# Nanobody variants against a Cytophagia glyoxalase-domain protein

An isoleucine on a β-strand marked the centre of the modelled site, with methionines and further isoleucines nearby and polar residues around the rim. The target was a glyoxalase/fosfomycin resistance/dioxygenase domain-containing protein from Cytophagia, and the binder was a 120-residue nanobody (VHH). All structures and binding outcomes here were computed, not measured.

Target sequence: MNNLVSIVEIPVTNNNRAVKFYESILDIEIQSIDMQGTEMGIFPSDGQSASVVLTKGEGYEPASSGVLVHLNGGEDLEPILKKVEQFGGEILLSKTLIDEENGYFALFLDSEGNRMGLHSKK

Starting nanobody: QLQLVESGGGLVQPGGSLRLSCEASGFTFSETDMGWYRQAPGKQRELVAYILKYGLALYADSVKGRFTISRDNAKNTVYLQMNSLRPEDTAIYYCAKYVYRNKKITADYWGKGTPVTVSS

Predicted complex (target, then binder):
Amino acid sequence: MNNLVSIVEIPVTNNNRAVKFYESILDIEIQSIDMQGTEMGIFPSDGQSASVVLTKGEGYEPASSGVLVHLNGGEDLEPILKKVEQFGGEILLSKTLIDEENGYFALFLDSEGNRMGLHSKK
Amino acid sequence: QLQLVESGGGLVQPGGSLRLSCEASGFTFSETDMGWYRQAPGKQRELVAYILKYGLALYADSVKGRFTISRDNAKNTVYLQMNSLRPEDTAIYYCAKYVYRNKKITADYWGKGTPVTVSS
């Protein structure tokens, strides 16, 4: 069985702020929808991989611990990581080699206080 | 030319189930996000379920776990399976086609609706 992750929901307290943060660091366009007080920001998807959704609503509390999602940092995560503090996040761990086969990762807090990872091959 | 035709509504007891259908024509259904609104008398419309063209389904908290939206691109049809119905689900249910406009997902067109009444 492949593709065991269908959807990742990133909890947010301010949808507009989170949308601006992720659009800016990842250079993407996030589509917003409001479902009766549950605000969502849908990351771009090609229909093949897990969908990522920013979610503001009851029970969606940002957290700096627990499950850790590593976003795809493209070829090199460094340009993304360098933008984090400019747009209201915090770098927790700079670009760090895992090993030659698995590439690099970094850790940050997003604008909402969620602990997030980035991963890239180079 | 563009049509959305809802069906499957009716009167049902609390705890019961209904399956709504919406047949679409006049646009490229397989490339279009779809959703279900509802509106009760004196209340604002609320989007209760949304399905992306690729099949990802999103739900309002008030119906999560009870309602399931699905689509059949071969039949140009979107469905809403409503289980464990409550009196507060009483409303007219509208199928809608969605577009992305000005950074927002917005209903572009909707049908005439199908009434659902949940009462003893």

Numbering ran sequentially along each chain, not by an antibody scheme. In the starting model, the central isoleucine, target Ile33, lay against binder Leu47 in the framework and Tyr50 in CDR2. Other CDR2 residues covered target Ile7, Met40 and Ile42, while CDR3 reached target Glu23, Glu29, Gln31 and Ser32. Each design was made from, and compared with, the best one so far, called the baseline.

1. There was reason to expect that L52Y, in CDR2, made binding weaker. Binder Leu52 had rested against target Ile42, but with tyrosine there the nanobody could not be placed reliably. The larger, stiffer ring may have been too bulky for the space beside that isoleucine. The starting design remained the baseline.

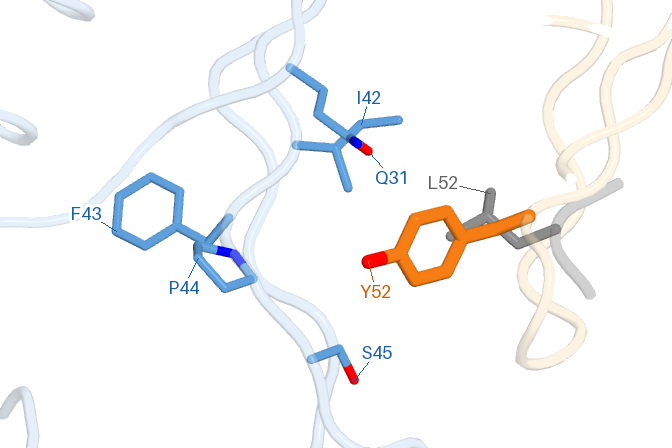
L52Y near target Gln31, Ile42 and Ser45, with the old side chain in gray, the new one in orange and target residues in blue. Here and below, any dashes link polar atoms that lie close in one sampled model; a bond that most other predictions lack is treated as absent in the text.

2. I105T, in CDR3, was predicted to preserve affinity. Binder Ile105 had leaned on target Gln31 and shared a backbone hydrogen bond with Ser32. Threonine, also β-branched but carrying a hydroxyl, hydrogen-bonded to Gln31 and the Ser32 backbone, and binder Tyr50 gained a hydrogen bond to Gln31. Polar contacts apparently made up for lost packing, and the baseline kept isoleucine.

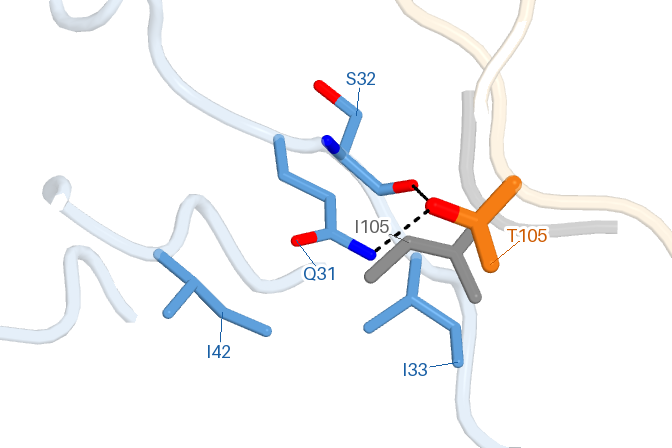
I105T beside target Gln31, Ser32 and Ile33.

3. Following Y54E, in CDR2, the nanobody was expected to bind less tightly. Binder Tyr54 had lain across the target loop at Asp46 and Gly47, and the variant gave no dependable binding geometry. Glutamate's long side chain may have held its charge awkwardly near Asp46 without finding a partner to replace the ring's packing. Tyrosine stayed.

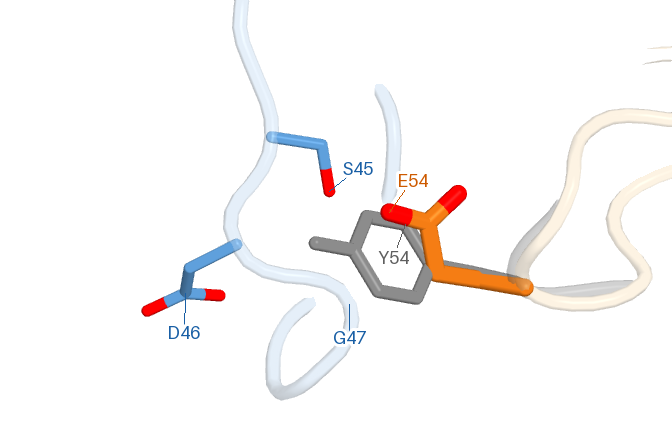
Y54E laid onto the baseline pose, with target Ser45, Asp46 and Gly47.

4. The computed outcome of K103R, in CDR3, was essentially no change in binding. Binder Lys103 had formed a salt bridge with target Glu23. Arginine kept it, adding contact with target Glu29 and a backbone hydrogen bond with Ser32. Those additions brought no clear benefit, suggesting that either positive side chain suited this acidic patch. Lysine was retained.

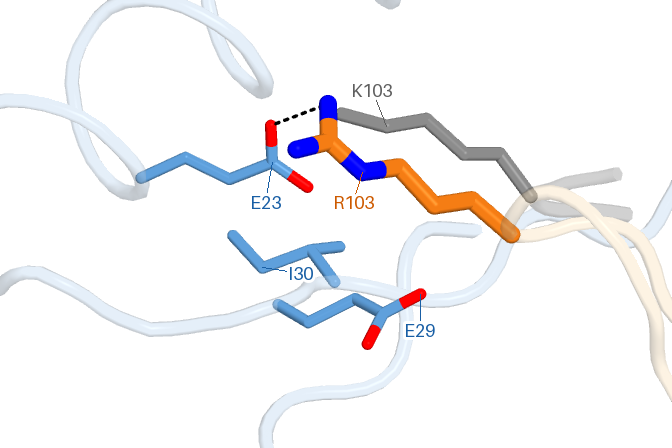
K103R with target Glu23, Glu29 and Ile30.

5. Against the baseline, the CDR3 pair Y100H and I105H was predicted to lose on binding. Binder Tyr100 had hydrogen-bonded to target Glu29 and packed against Glu29 and Gln31, while Ile105 lay along Gln31 and Ser32. The variant's placement was uncertain. Polar imidazole rings may have fitted this stretch poorly, but the loss could not be assigned to either substitution, and neither was kept.

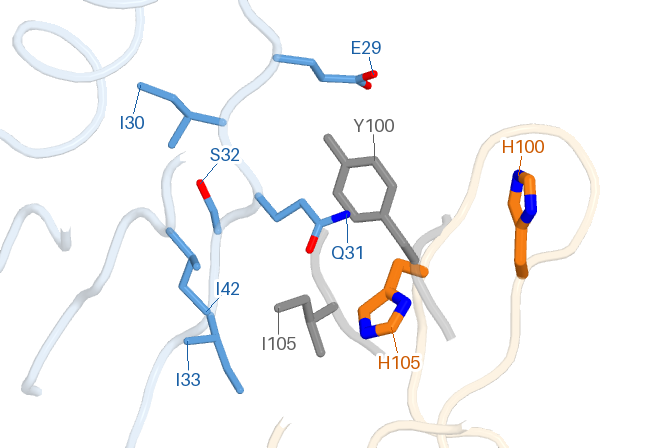
Y100H and I105H laid onto the baseline pose, with target Glu29 through Ile33.

6. The models gave reason to expect that Y100T made binding stronger. Threonine gave up the tyrosine's contacts with target Glu29 but still met Gln31. Binder Lys103 now lay against Glu29, while in the framework Ala60 touched target Gln36 and Ser62 hydrogen-bonded to it. The smaller residue may have let the nanobody settle more favorably across the site. This design became the baseline.

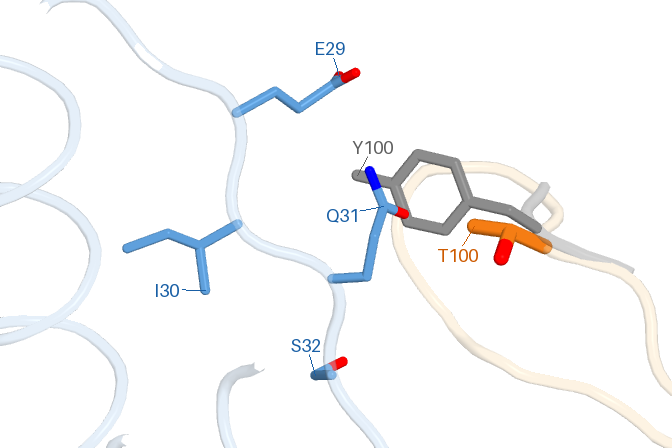
Y100T beside target Glu29, Ile30, Gln31 and Ser32.

7. Y50W, compared with the new baseline, was predicted to reduce affinity sharply. Binder Tyr50 had packed against target Ile33 and Met35 in the middle of the site, and no convincing arrangement emerged with tryptophan. Although aromatic residues often suit such a surface, the double ring was probably too large for this spot. The baseline stood.

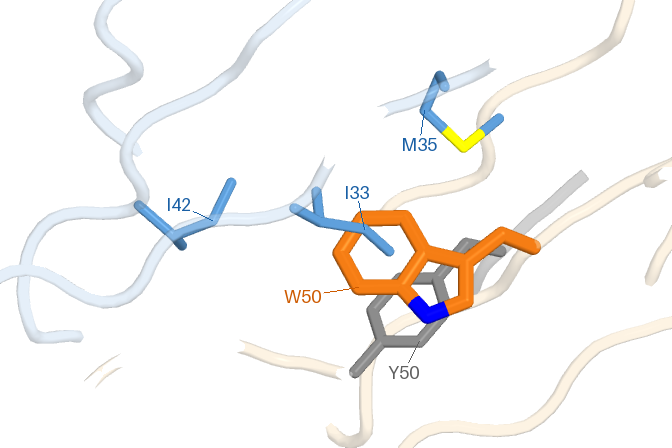
Y50W with target Ile33, Met35 and Ile42.

8. Following L56M in CDR2 and I105M in CDR3, the nanobody was expected to bind less tightly. Binder Leu56 had contacted target Ile7 and Ser51, and Ile105 had run along target Gln31, Ser32 and Ile33, with a backbone hydrogen bond to Ser32. The new contacts could not be established. Flexible methionines may have fitted less snugly than branched side chains, though their separate effects were unknown. Both were dropped.

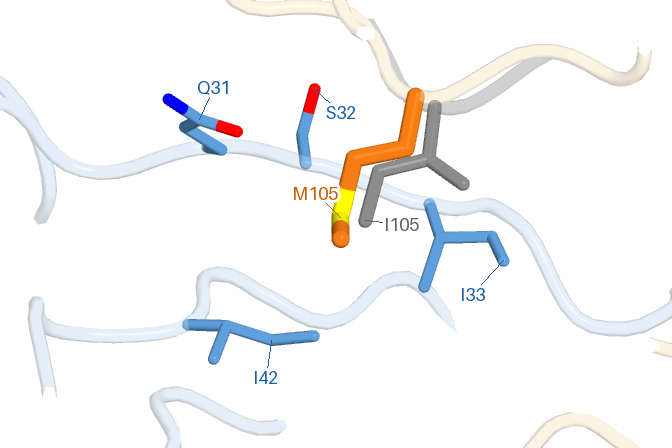
I105M beside target Gln31, Ser32, Ile33 and Ile42.

9. The predicted outcome of Y50K was a large loss of binding. Lysine replaced the ring that had covered target Ile33 and Met35, and the model no longer settled on a trustworthy complex. A flexible, charged side chain was presumably a poor match for this nonpolar surface, since burying an unpaired charge is costly. Binder Tyr50 stayed.

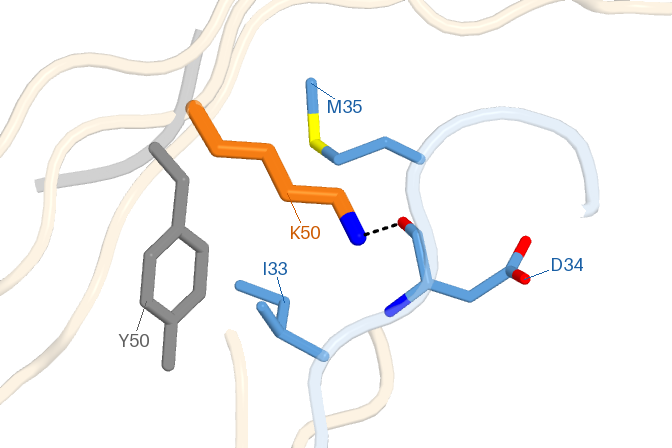
Y50K near target Ile33, Asp34 and Met35.

10. Against the baseline, Y59G in CDR2 likely lost on binding, according to the prediction. Binder Tyr59 had only grazed target Met35 and Met40, and glycine just brushed Met35. Elsewhere, binder Glu46 lost its hydrogen bond to target Gln36, binder Ala60 left that same glutamine, and binder Leu58 left target Ile42. Tyrosine may therefore have supported its neighbours in a way that flexible glycine could not, and it was retained.

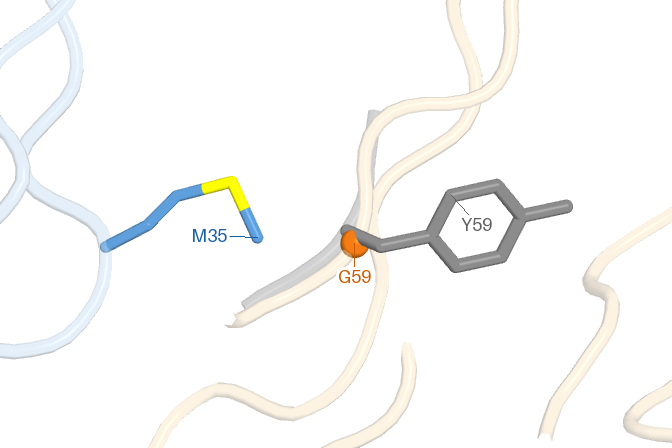
Y59G with target Met35.

11. There was reason to expect that L58M, in CDR2, weakened binding. Methionine met target Met40 and Ile42 just as leucine had. However, binder Ala60 and Ser62 lost their contacts with target Gln36, and binder Lys64 lost its hydrogen bond to target Tyr60. The longer side chain may have nudged the adjoining framework away. The baseline was unchanged.

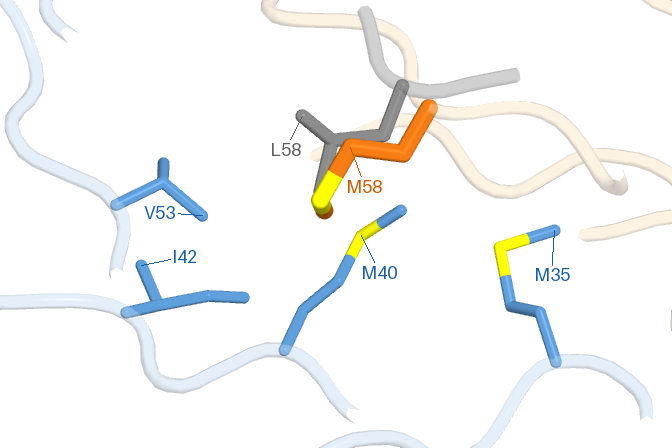
L58M among target Met35, Met40, Ile42 and Val53.

12. Y54D was predicted to preserve the baseline's affinity. Where tyrosine had covered target Asp46 and Gly47, aspartate touched Gly47 and hydrogen-bonded to Ser45. Hydrogen bonds from binder Glu46 to target Gln36 and from the binder Lys103 backbone to target Ser32 were lost. Unlike the longer glutamate, tried on the earlier baseline, aspartate seemed to have the reach for a compensating polar contact. It was not carried forward.

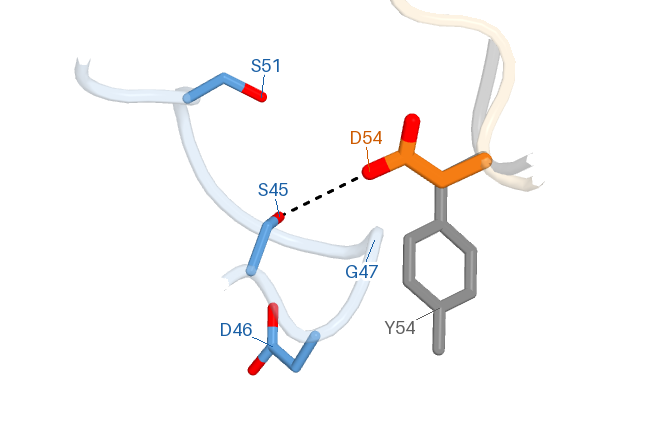
Y54D beside target Ser45, Asp46, Gly47 and Ser51.

13. Following Y50S and L56K together, the nanobody was expected to bind far less tightly. Binder Tyr50 had covered target Ile33 and Met35, and binder Leu56 had met target Ile7 and Ser51. The variant had no well-defined position on the target. Shrinking one residue and charging the other plausibly undermined the hydrophobic contact, although neither effect was isolated. Both were discarded.

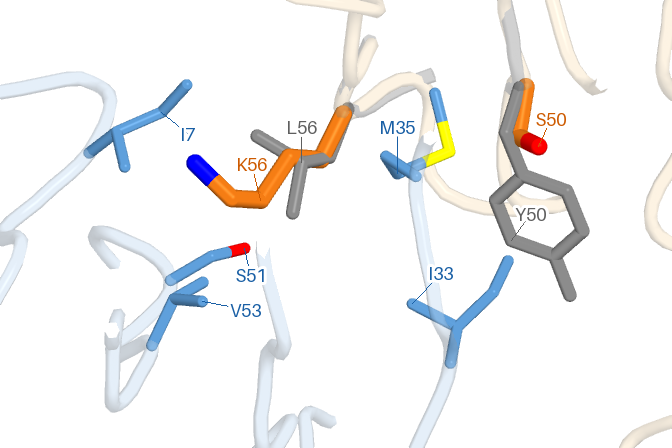
Y50S and L56K laid onto the baseline pose, with target Ile7, Ile33, Met35, Ser51 and Val53.

14. The computed outcome of Y50F with L52N was an improvement in binding. Phenylalanine kept the contact with target Ile33 but not Met35, and asparagine had no persistent partner where leucine had met target Ile42. Binder Leu56 now reached target Ile42 and Val53, and binder Tyr98 met Ile33, although binder Ser62 lost its hydrogen bond to target Gln36. The gain may have come from this repacking, but neither substitution could be credited alone. Both entered the baseline.

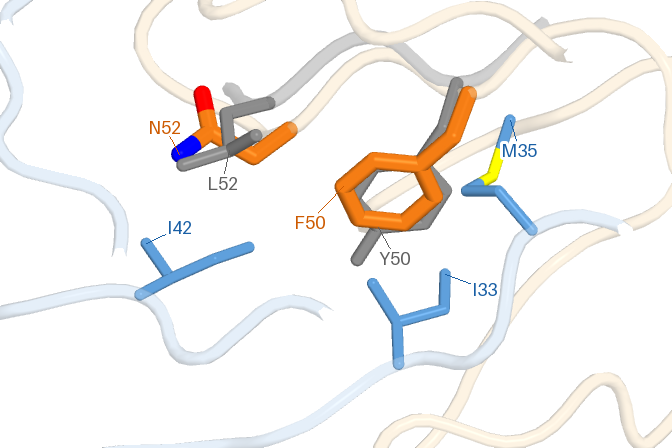
Y50F and L52N with target Ile33, Met35 and Ile42.

15. Against that baseline, L56A was predicted to lose heavily on binding. Binder Leu56 had nestled among target Ile7, Ile42, Ser51 and Val53, whereas alanine only skimmed target Ser45 and Ser51. Binder Leu58 exchanged target Met40 for Ile7, and binder Lys64 gained a salt bridge with target Glu9. These changes apparently could not compensate for an underfilled hydrophobic hollow. Leucine stayed.

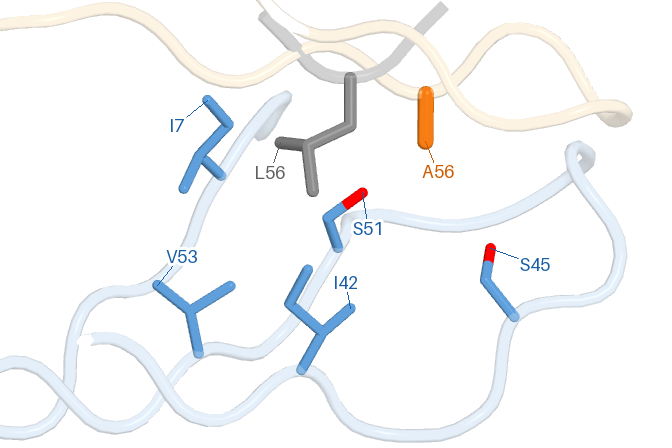
L56A among target Ile7, Ile42, Ser45, Ser51 and Val53.

16. There was reason to expect that Y98F, in CDR3, made binding stronger. Binder Tyr98 had packed against target Ile33, while phenylalanine made only glancing contact with it, so the contacts did not explain the gain. One possibility was that removing the hydroxyl avoided burying a polar group. The substitution was carried forward.

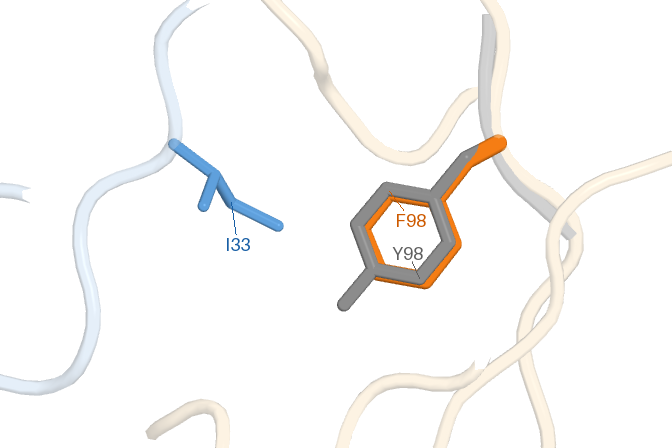
Y98F beside target Ile33.

The best design overall was design 16, which carried Y50F, L52N, Y98F and Y100T. It was predicted to bind far better than the start, and its interface was modelled with confidence.

Final nanobody: QLQLVESGGGLVQPGGSLRLSCEASGFTFSETDMGWYRQAPGKQRELVAFINKYGLALYADSVKGRFTISRDNAKNTVYLQMNSLRPEDTAIYYCAKFVTRNKKITADYWGKGTPVTVSS

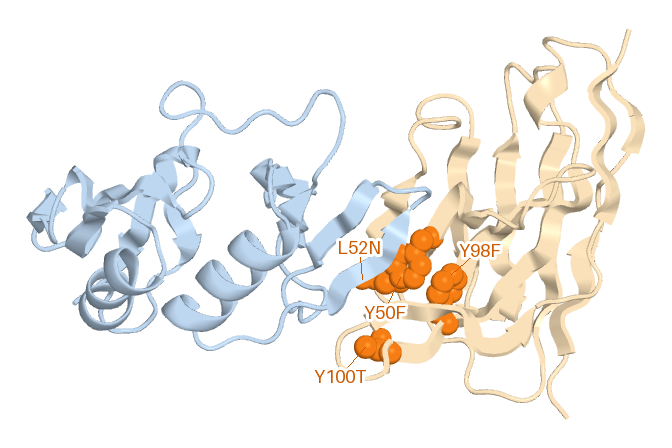
The whole final complex, with the target in pale blue, the binder in pale orange and side chains that differ from the start as orange spheres.

For this target, the predictions favored a closely sized hydrophobic centre in CDR2. That meant a single aromatic ring at binder position 50 against target Ile33, leucine at 56 among target Ile7, Ile42 and Val53, and leucine at 58 against target Met40 and Ile42. Asparagine at 52 was favored together with Phe50 but was never tried alone. Binder Leu47 also covered target Ile33 and Met35, though it was not varied.

In CDR3, the predictions favored phenylalanine at 98 and compact threonine at 100. The rim allowed more choice: lysine or arginine at 103 facing target Glu23, isoleucine or threonine at 105 along target Gln31 and Ser32, and, in CDR2, tyrosine or aspartate at 54.

The predictions weighed most strongly against tryptophan or lysine at binder position 50, alanine at 56, and Ser50 combined with Lys56. They also disfavored tyrosine at 52, glutamate at 54, methionine at 58 and glycine at 59, along with paired histidines at 100 and 105 and paired methionines at 56 and 105. Overall, they favored filling the nonpolar centre without crowding it and keeping charge at the edge.